# Reading a nanobody's interface with FlgB, swap by swap

The target is FlgB from Deltaproteobacteria, a protein of the rod in the flagellar basal body. The site is mostly helical, with hydrophobic patches lying among several glutamates.

Target sequence: MKTDFTVSVLAKAMNLRLQKHSAIASNLANADTPGFRPRSVSFEESLQQAVERRDTRQLGGLQARIEITDDGVPRLDGNSVSVDKQMAEMTENSTVYSATAEFLRRKLGMIKRVIE

Starting nanobody: QVQLVESGGGSVQAGGSLRLSCAASGTTFLIFLFGWFRQAPGKEREGVAALGRYTGRTYYADSVKGRFTVSLDNAKNTVYLQMNSLKPEDTALYYCAAGLGFSYRYLAPEKYKYWGQGTQVTVSA

This is the structural model for those sequences.
């Protein structure tokens, strides 16, 4: 059975959000590590583009872009992690992950009814 | 494509209220952030209010805190800006905007990919 395009989009989005969660957790774990600069994970524009083009191959091959970015002015030890910023992003990413998962569960239920 | 259509602008006397609406259509399930911006003649566009679609968190410019309220009706895919206690300084073209990612800087216009055409709000003394 071929996977529905919307299901593929939602599954990819959840995977990318798990990657983003891991990066945020790593940034927080290194909030006191001298010289540490936080990683930023981005994918939302690329994901939207693949969806707008309905490009199954672009969607399947889509990977998050990971960049080292400062949260602000580095401290004396060179660490530029902002705990408040990373916590806010973790909360938002987790909430969106949960909403996406619920939408995916509902979509899979609709597909099961059509096939039966 | 995402399309944003504002409505509800108009003229009102100082102390009055208006409610702006922004209807979002298209592939909106990947929209994470909604924002309201304004631009007065001769001034830069400034962020007024923003709402995290899934978090429900709201953000306001200091100049409008306590007077403006942003909200979302998910069933209608419509974002509202309730503007109370309006002042002549609030006169501007108001824009609705939508963002694909979230950012610590919710009132920064560069975080928004999609924009409406704007609706005029005029507040007379």

All structures and outcomes here are computed, and none has been measured in an experiment. Numbering runs sequentially along each chain, without an antibody numbering scheme. A script picks the swaps, and each variant is compared with the incumbent, the best design so far. Swapped residues always belong to the binder.

## CDR3 and its neighbor CDR1

What does L100P/Y104N do to CDR3? Leu100 lies against the target's Glu44, Glu45 and Gln48, and Tyr104 against its Lys85 and Ala88. Computed binding goes down, and the starting design stays. The variant has no reliable docked position to inspect. Proline may distort the loop, though the swaps cannot be judged separately.

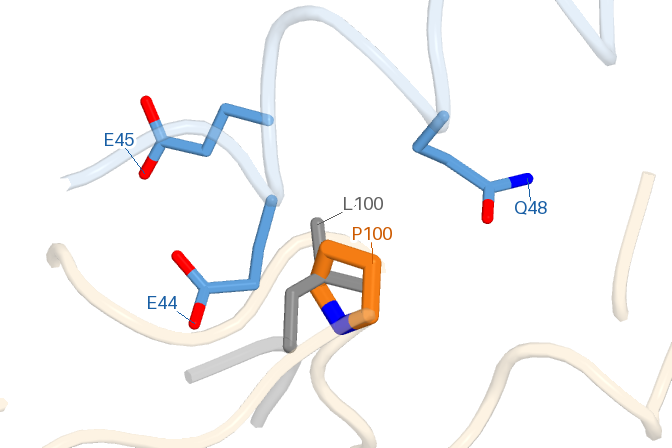
L100P beside the target's Glu44, Glu45 and Gln48, with the old side chain gray, the new one orange and target residues blue, as in all close-ups. Here and below, any dashes link polar atoms that lie close in one sampled model; the text follows the consensus of the predictions, so the two can differ.

How does G101R/Y104G fare? Gly101 only grazes the target's Glu44, while Tyr104 covers its Lys85 and Ala88. This variant ranks higher and becomes the incumbent. Arg101 rests on Glu44, whereas Gly104 makes no lasting contact, and some packing by the binder's Tyr54, Thr55 and Phe102 disappears. A positive side chain plausibly suits this acidic surface, but glycine's flexibility could also matter.

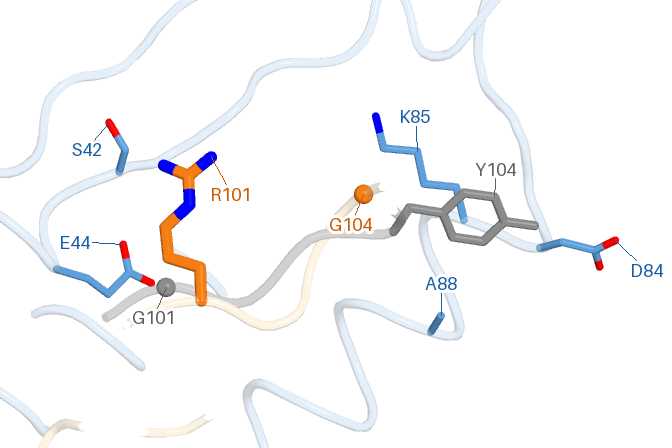
G101R and Y104G with the target's Ser42, Glu44, Asp84, Lys85 and Ala88.

What about L30I/L100P? Leu30 in CDR1 sits on the target's Leu47, Gln48 and Val51, and Leu100 meets the same helix at Glu44, Glu45 and Gln48. The result is a much poorer predicted binder, and it is dropped. Again no dependable complex emerges. The shared proline is a suspect, although isoleucine's different branching may contribute.

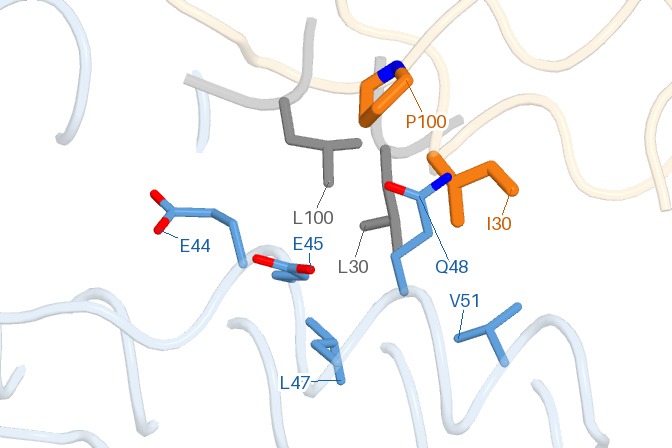
L30I and L100P near the target's Glu44, Glu45, Leu47, Gln48 and Val51.

Where does F32R/F102M lead? Phe32 touches the target's Val96, and Phe102 its Glu92 and Val96. Computed binding falls sharply, so the incumbent holds. The model cannot place this variant with confidence. Putting a charge against valine while removing the neighboring ring probably disrupts a hydrophobic patch.

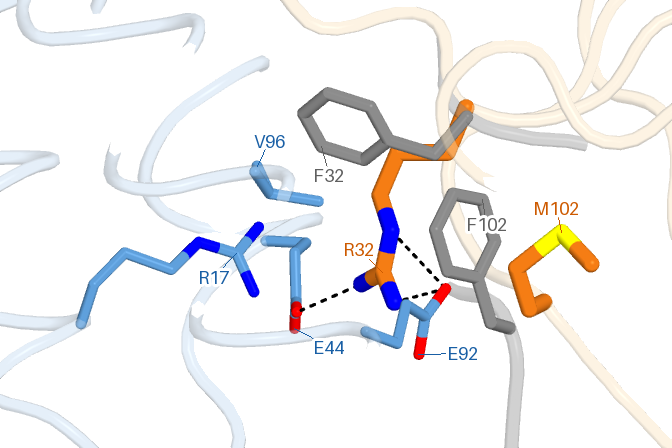
F32R and F102M with the target's Arg17, Glu44, Glu92 and Val96.

And L30Y/L100I? These swaps replace the leucines that together cover the target's helix from Glu44 to Val51. The variant ranks far lower and is set aside. Its docking is also uncertain. Both new side chains can make hydrophobic contacts, so shape may matter here as much as greasiness.

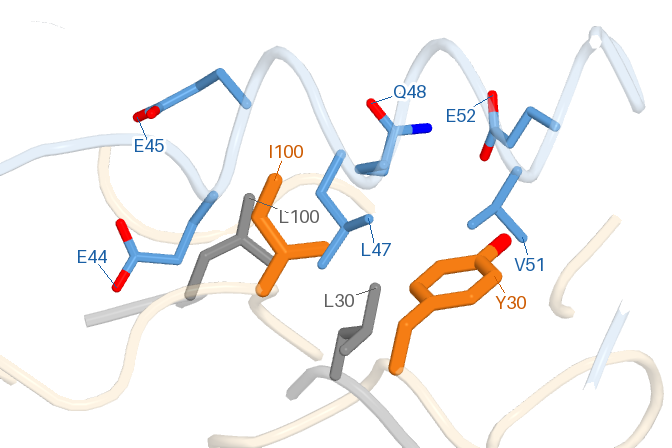
L30Y and L100I along the target's helix from Glu44 to Glu52.

What comes of S103N/R105D? Ser103 brushes the target's Glu89 and Glu92, and Arg105 has no regular partner. The pair is predicted to improve binding and is carried forward. Asn103 hydrogen-bonds to Glu89 and packs against Ala88 and Glu92. The binder's Arg101 gains contact with Glu92, and its Phe102 with the target's Thr95. Asparagine's longer reach may help, though Asp105, still off the target, could act through the loop's shape.

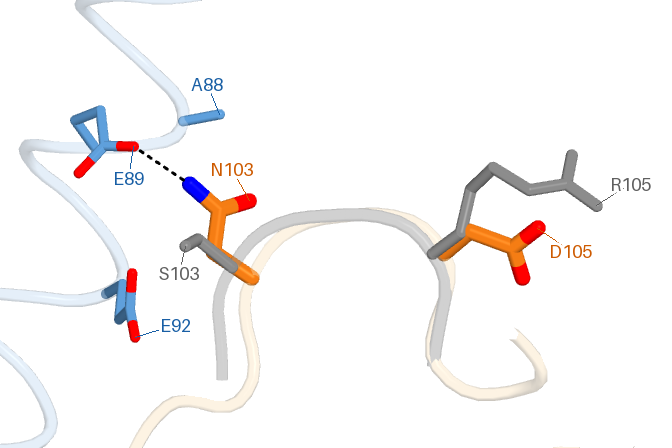
S103N and R105D near the target's Ala88, Glu89 and Glu92, with the old binder laid onto the new pose.

## CDR1 and the hydrophobic patches

What does F32I do on its own? The ring of Phe32 rests on the target's Val96. Computed binding goes up, giving a new incumbent. Ile32 keeps that contact, while the binder's Thr27, Tyr54 and Thr55 gain packing on the target's Glu52, Val96 and Thr95, respectively. Arg101 gives up salt bridges to Glu89 and Glu92. A smaller hydrophobic side chain seems to let the neighboring loops settle against the target.

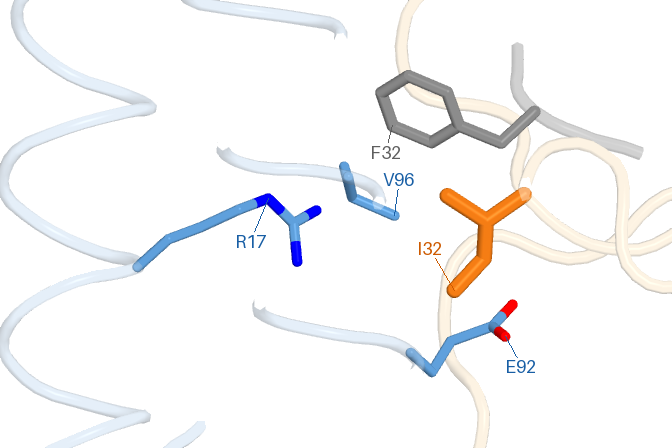
F32I with the target's Arg17, Glu92 and Val96.

How does F29V/I32S compare? Phe29 spans the target's Val9, Leu10 and Val51, and Ile32 covers its Val96. This is a poorer predicted binder, and it is not kept. Val29 only skims the target's Leu10 and Phe103, Ser32 loses steady contact, and the binder's Thr27 leaves Glu52. Both replacements are probably too small to cover these nonpolar surfaces.

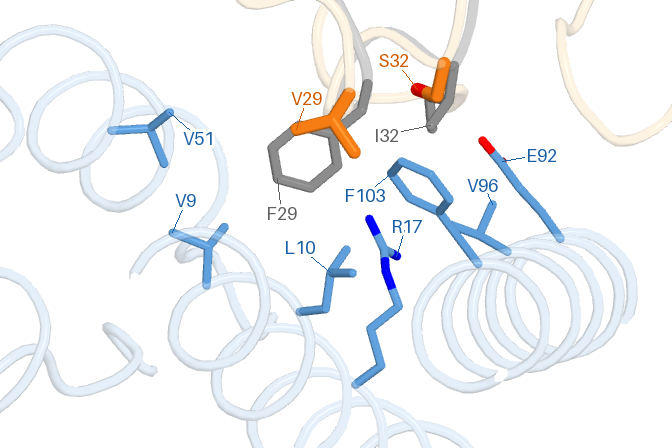
F29V and I32S with target residues including Val9, Leu10, Val51, Val96 and Phe103.

What happens with L30V/Y54H? Leu30 contacts the target's Leu47 and Gln48, while Tyr54 in CDR2 lies over its Val96 and Ala99. The swaps are predicted to impair binding severely and are discarded. No convincing binding arrangement appears. Valine is shorter than leucine and histidine smaller than tyrosine, so either could leave a patch poorly covered.

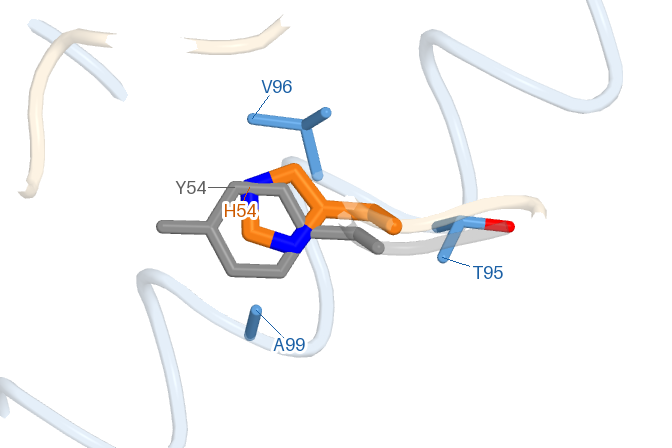
Y54H near the target's Thr95, Val96 and Ala99.

What is the effect of L30Y/G52F? Leu30 is again on the target's Leu47 and Gln48, and Gly52 has no consistent contact. The variant ranks far below the incumbent, which remains. Tyr30 trades Leu47 for Val51 and hydrogen-bonds to the target's Glu52, and Phe52 presses on Glu92. Meanwhile the binder's Thr27 loses its backbone hydrogen bond to Gln48 and its packing on Glu52. The added bulk may push CDR1 out of position.

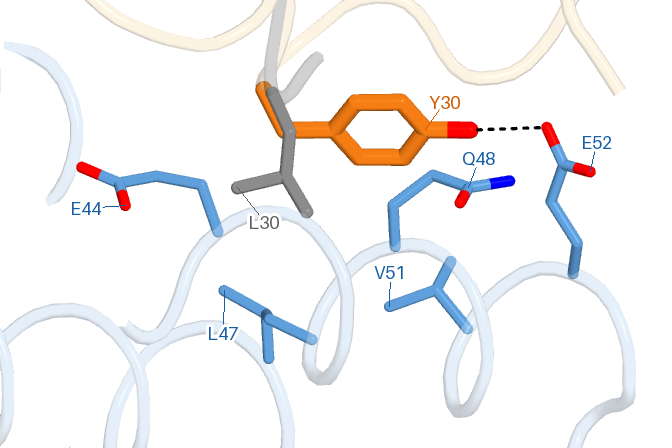
L30Y with the target's Glu44, Leu47, Gln48, Val51 and Glu52.

What does T27S change? Thr27 bonds through its backbone to the target's Gln48 and leans on its Val51 and Glu52. Computed binding is essentially unchanged, and threonine stays. Ser27 keeps the hydrogen bond but sheds the packing, suggesting that threonine's methyl group adds little.

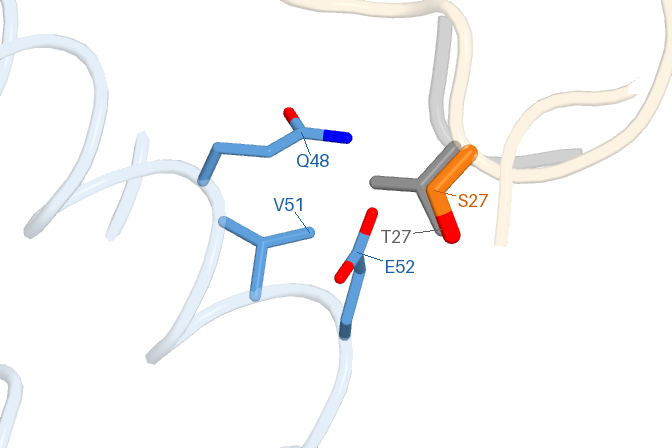
T27S beside the target's Gln48, Val51 and Glu52.

## CDR2 and the target's Glu92

How does T55G play out? Thr55 hydrogen-bonds to the target's Glu92 and packs against both it and Thr95. The variant is a better predicted binder and takes over as incumbent. Gly55 hardly reaches Thr95, but the binder's Arg57 now forms a salt bridge with Glu92. Farther away, its Tyr114 loses a hydrogen bond to the target's Glu52. Removing the threonine apparently makes room for a charged partner for Glu92.

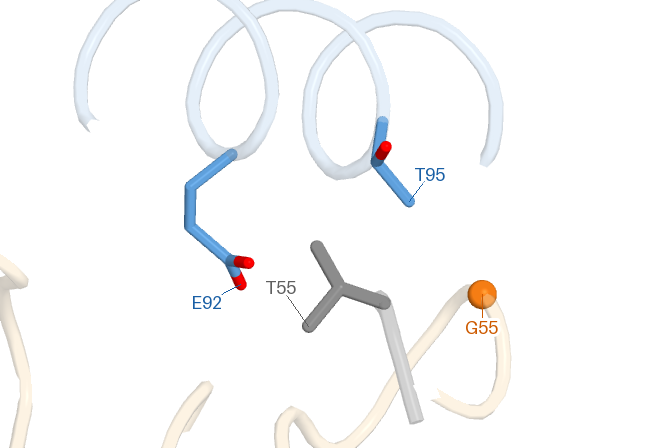
T55G near the target's Glu92 and Thr95.

What about G52S/P109Q? Neither Gly52 nor Pro109 is in steady touch with the target. Computed binding goes up, and both swaps are kept. Ser52 adds a hydrogen bond to the target's Glu92, while Gln109 stays off the interface. A small hydroxyl fitting beside the carboxylate is the likelier explanation, though an indirect effect of replacing proline remains possible.

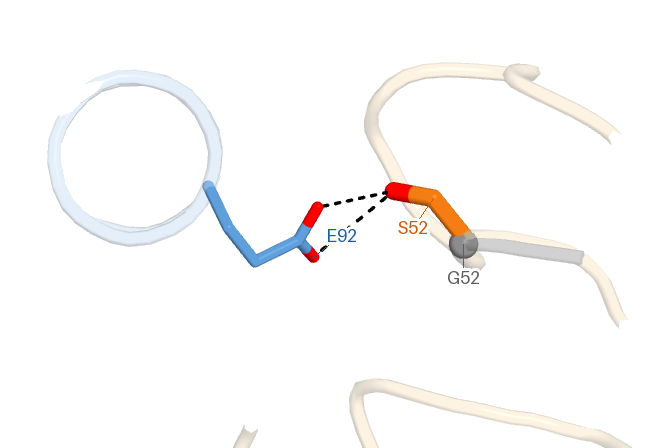
G52S beside the target's Glu92.

Where does R57N/F102Y land? Arg57 forms the salt bridge to the target's Glu92 and hydrogen-bonds to its Thr95, and Phe102 lies across its Ala88, Glu89 and Glu92. The variant ranks much lower and goes no further. Tyr102 keeps the same packing, but Asn57 falls out of contact and the binder's Ser52 loses its bond to Glu92. Short, neutral asparagine probably cannot stand in for arginine, although tyrosine's hydroxyl may share the blame.

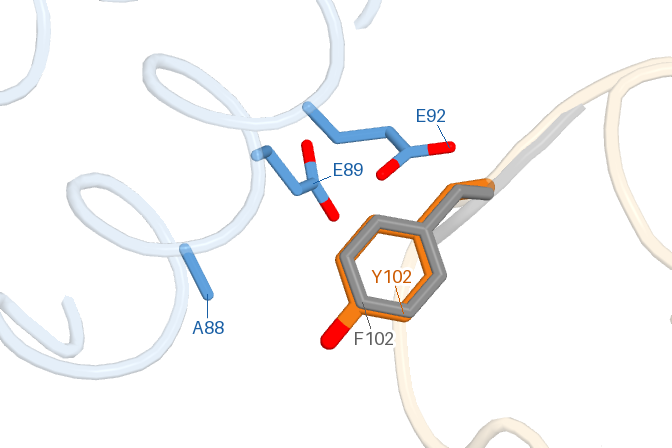
F102Y with the target's Ala88, Glu89 and Glu92.

## The loops around the glutamates

What does L33R/A108S bring? Leu33 just grazes the target's Glu92, and Ala108 has no lasting contact. The variant ranks about level, leaving the incumbent in place. Neither new side chain engages the target. The binder's Arg101 picks up the target's Ser42 and Glu45, while Tyr106 exchanges its hydrogen bond to Glu92 for packing on Ala88. These shifts may simply cancel.

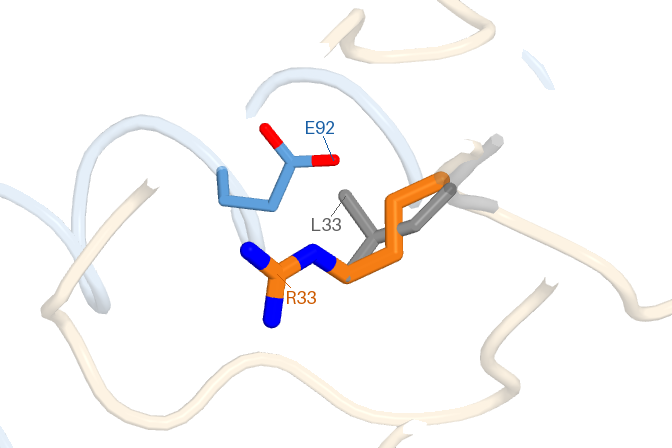
L33R near the target's Glu92.

How does S52K/Y106N turn out? Ser52 and Tyr106 each hydrogen-bond to the target's Glu92. Computed binding drops steeply, and the pair is rejected. Neither replacement holds a contact, the binder's Arg57 lets go of Glu92 and Thr95, and Phe102 leaves Ala88. New contacts, including a salt bridge from Arg101 to Glu89, do not make up for this. Lysine has a suitable charge but may be too long for this spot, and asparagine at 106 too short.

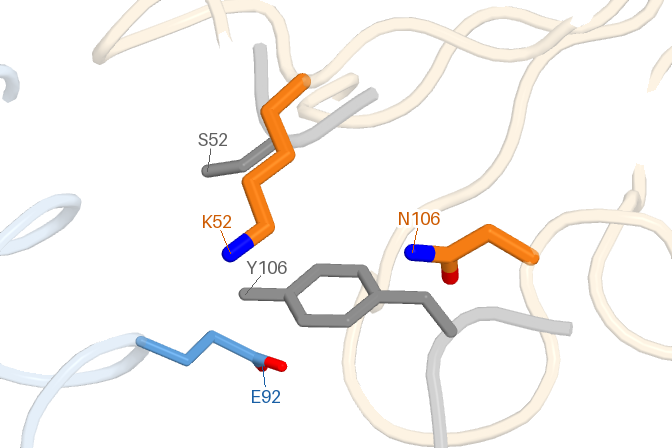
S52K and Y106N around the target's Glu92.

What follows from T27Y/N103Y? Thr27 has its backbone bond to the target's Gln48 and packs on its Val51 and Glu52. Asn103 by now only brushes the target's Lys85 and Glu89. This is a far poorer predicted binder, so the incumbent stands. Tyr27 keeps the backbone bond and reaches the target's Arg54. Tyr103 packs on Lys85, Ala88 and Glu89 and bonds through its backbone to Glu92. Yet the binder's Ser52 and Arg57 both lose Glu92, suggesting that the added rings shift the nanobody at CDR2's expense.

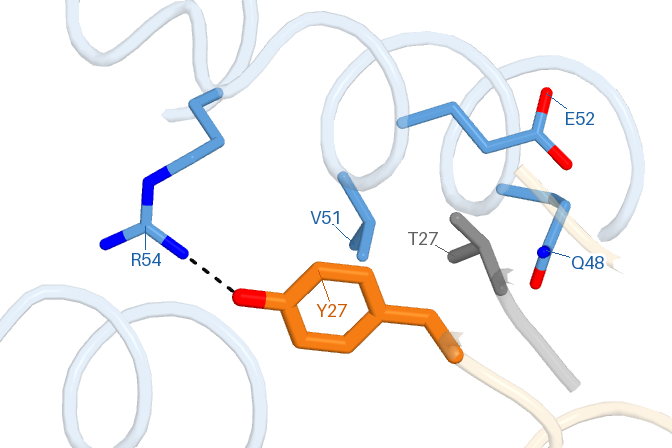
T27Y with the target's Gln48, Val51, Glu52 and Arg54.

What does R101S/N103S do? Arg101 packs against the target's Glu44 and forms a salt bridge with it, but also sits near the like charge of its Lys20. Asn103 lightly touches Lys85 and Glu89. Predicted binding barely moves, and the incumbent is retained. Ser101 still packs on Glu44, and Ser103 keeps the same light contacts. Losing the salt bridge may be offset by relieving the repulsion, and neither original side chain looks essential in this setting.

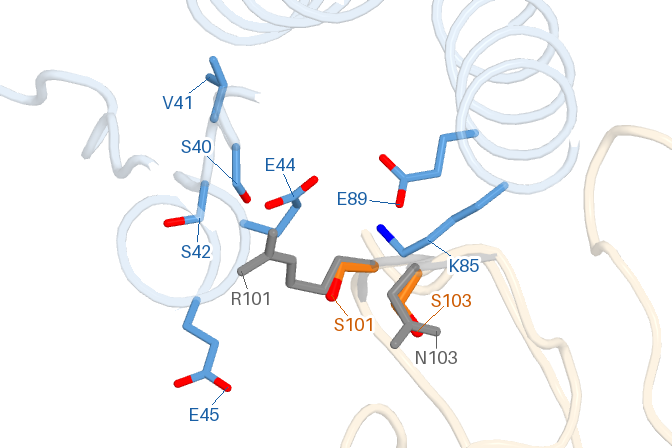
R101S and N103S with target residues including Ser42, Glu44, Glu45, Lys85 and Glu89.

## What FlgB wants from a binder

The best design carries F32I/G52S/T55G/G101R/S103N/Y104G/R105D/P109Q. It ranks far higher than the start, and its interface is modelled with confidence.

Final nanobody: QVQLVESGGGSVQAGGSLRLSCAASGTTFLIILFGWFRQAPGKEREGVAALSRYGGRTYYADSVKGRFTVSLDNAKNTVYLQMNSLKPEDTALYYCAAGLRFNGDYLAQEKYKYWGQGTQVTVSA

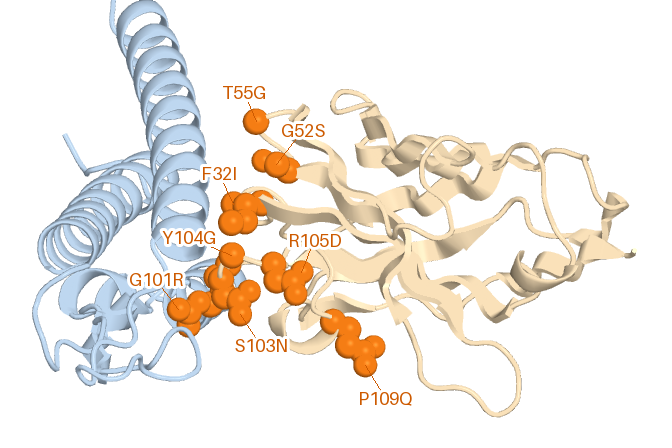
The final complex, with the target pale blue, the binder pale orange and side chains that differ from the start as orange spheres.

The predictions favor a close-fitting set of polar partners for the target's Glu92: a small hydroxyl at binder position 52, arginine at 57 and glycine at 55 to leave room. Tyr106 joins them, though its hydrogen bond appears less critical.

They also favor hydrophobic side chains of matching size. Phe29 covers the target's Val9 and Leu10, Ile32 suits its Val96 better than phenylalanine does, and Tyr54 lies on its Ala99 and Phe103. Phe102 spans the target's Ala88, Glu89 and Glu92. Leu30 and Leu100 hold the helix around Gln48, and every variant replacing either ranks lower, though always with a second swap present. Position 27 supplies a backbone hydrogen bond with either threonine or serine, and positions 101 and 103 tolerate serine.

Judging from paired swaps, the models argue against proline at 100, arginine or serine at 32, and large side chains at 52. Above all, they disfavor gaining contacts elsewhere at the cost of those that Ser52 and Arg57 make with the target's Glu92.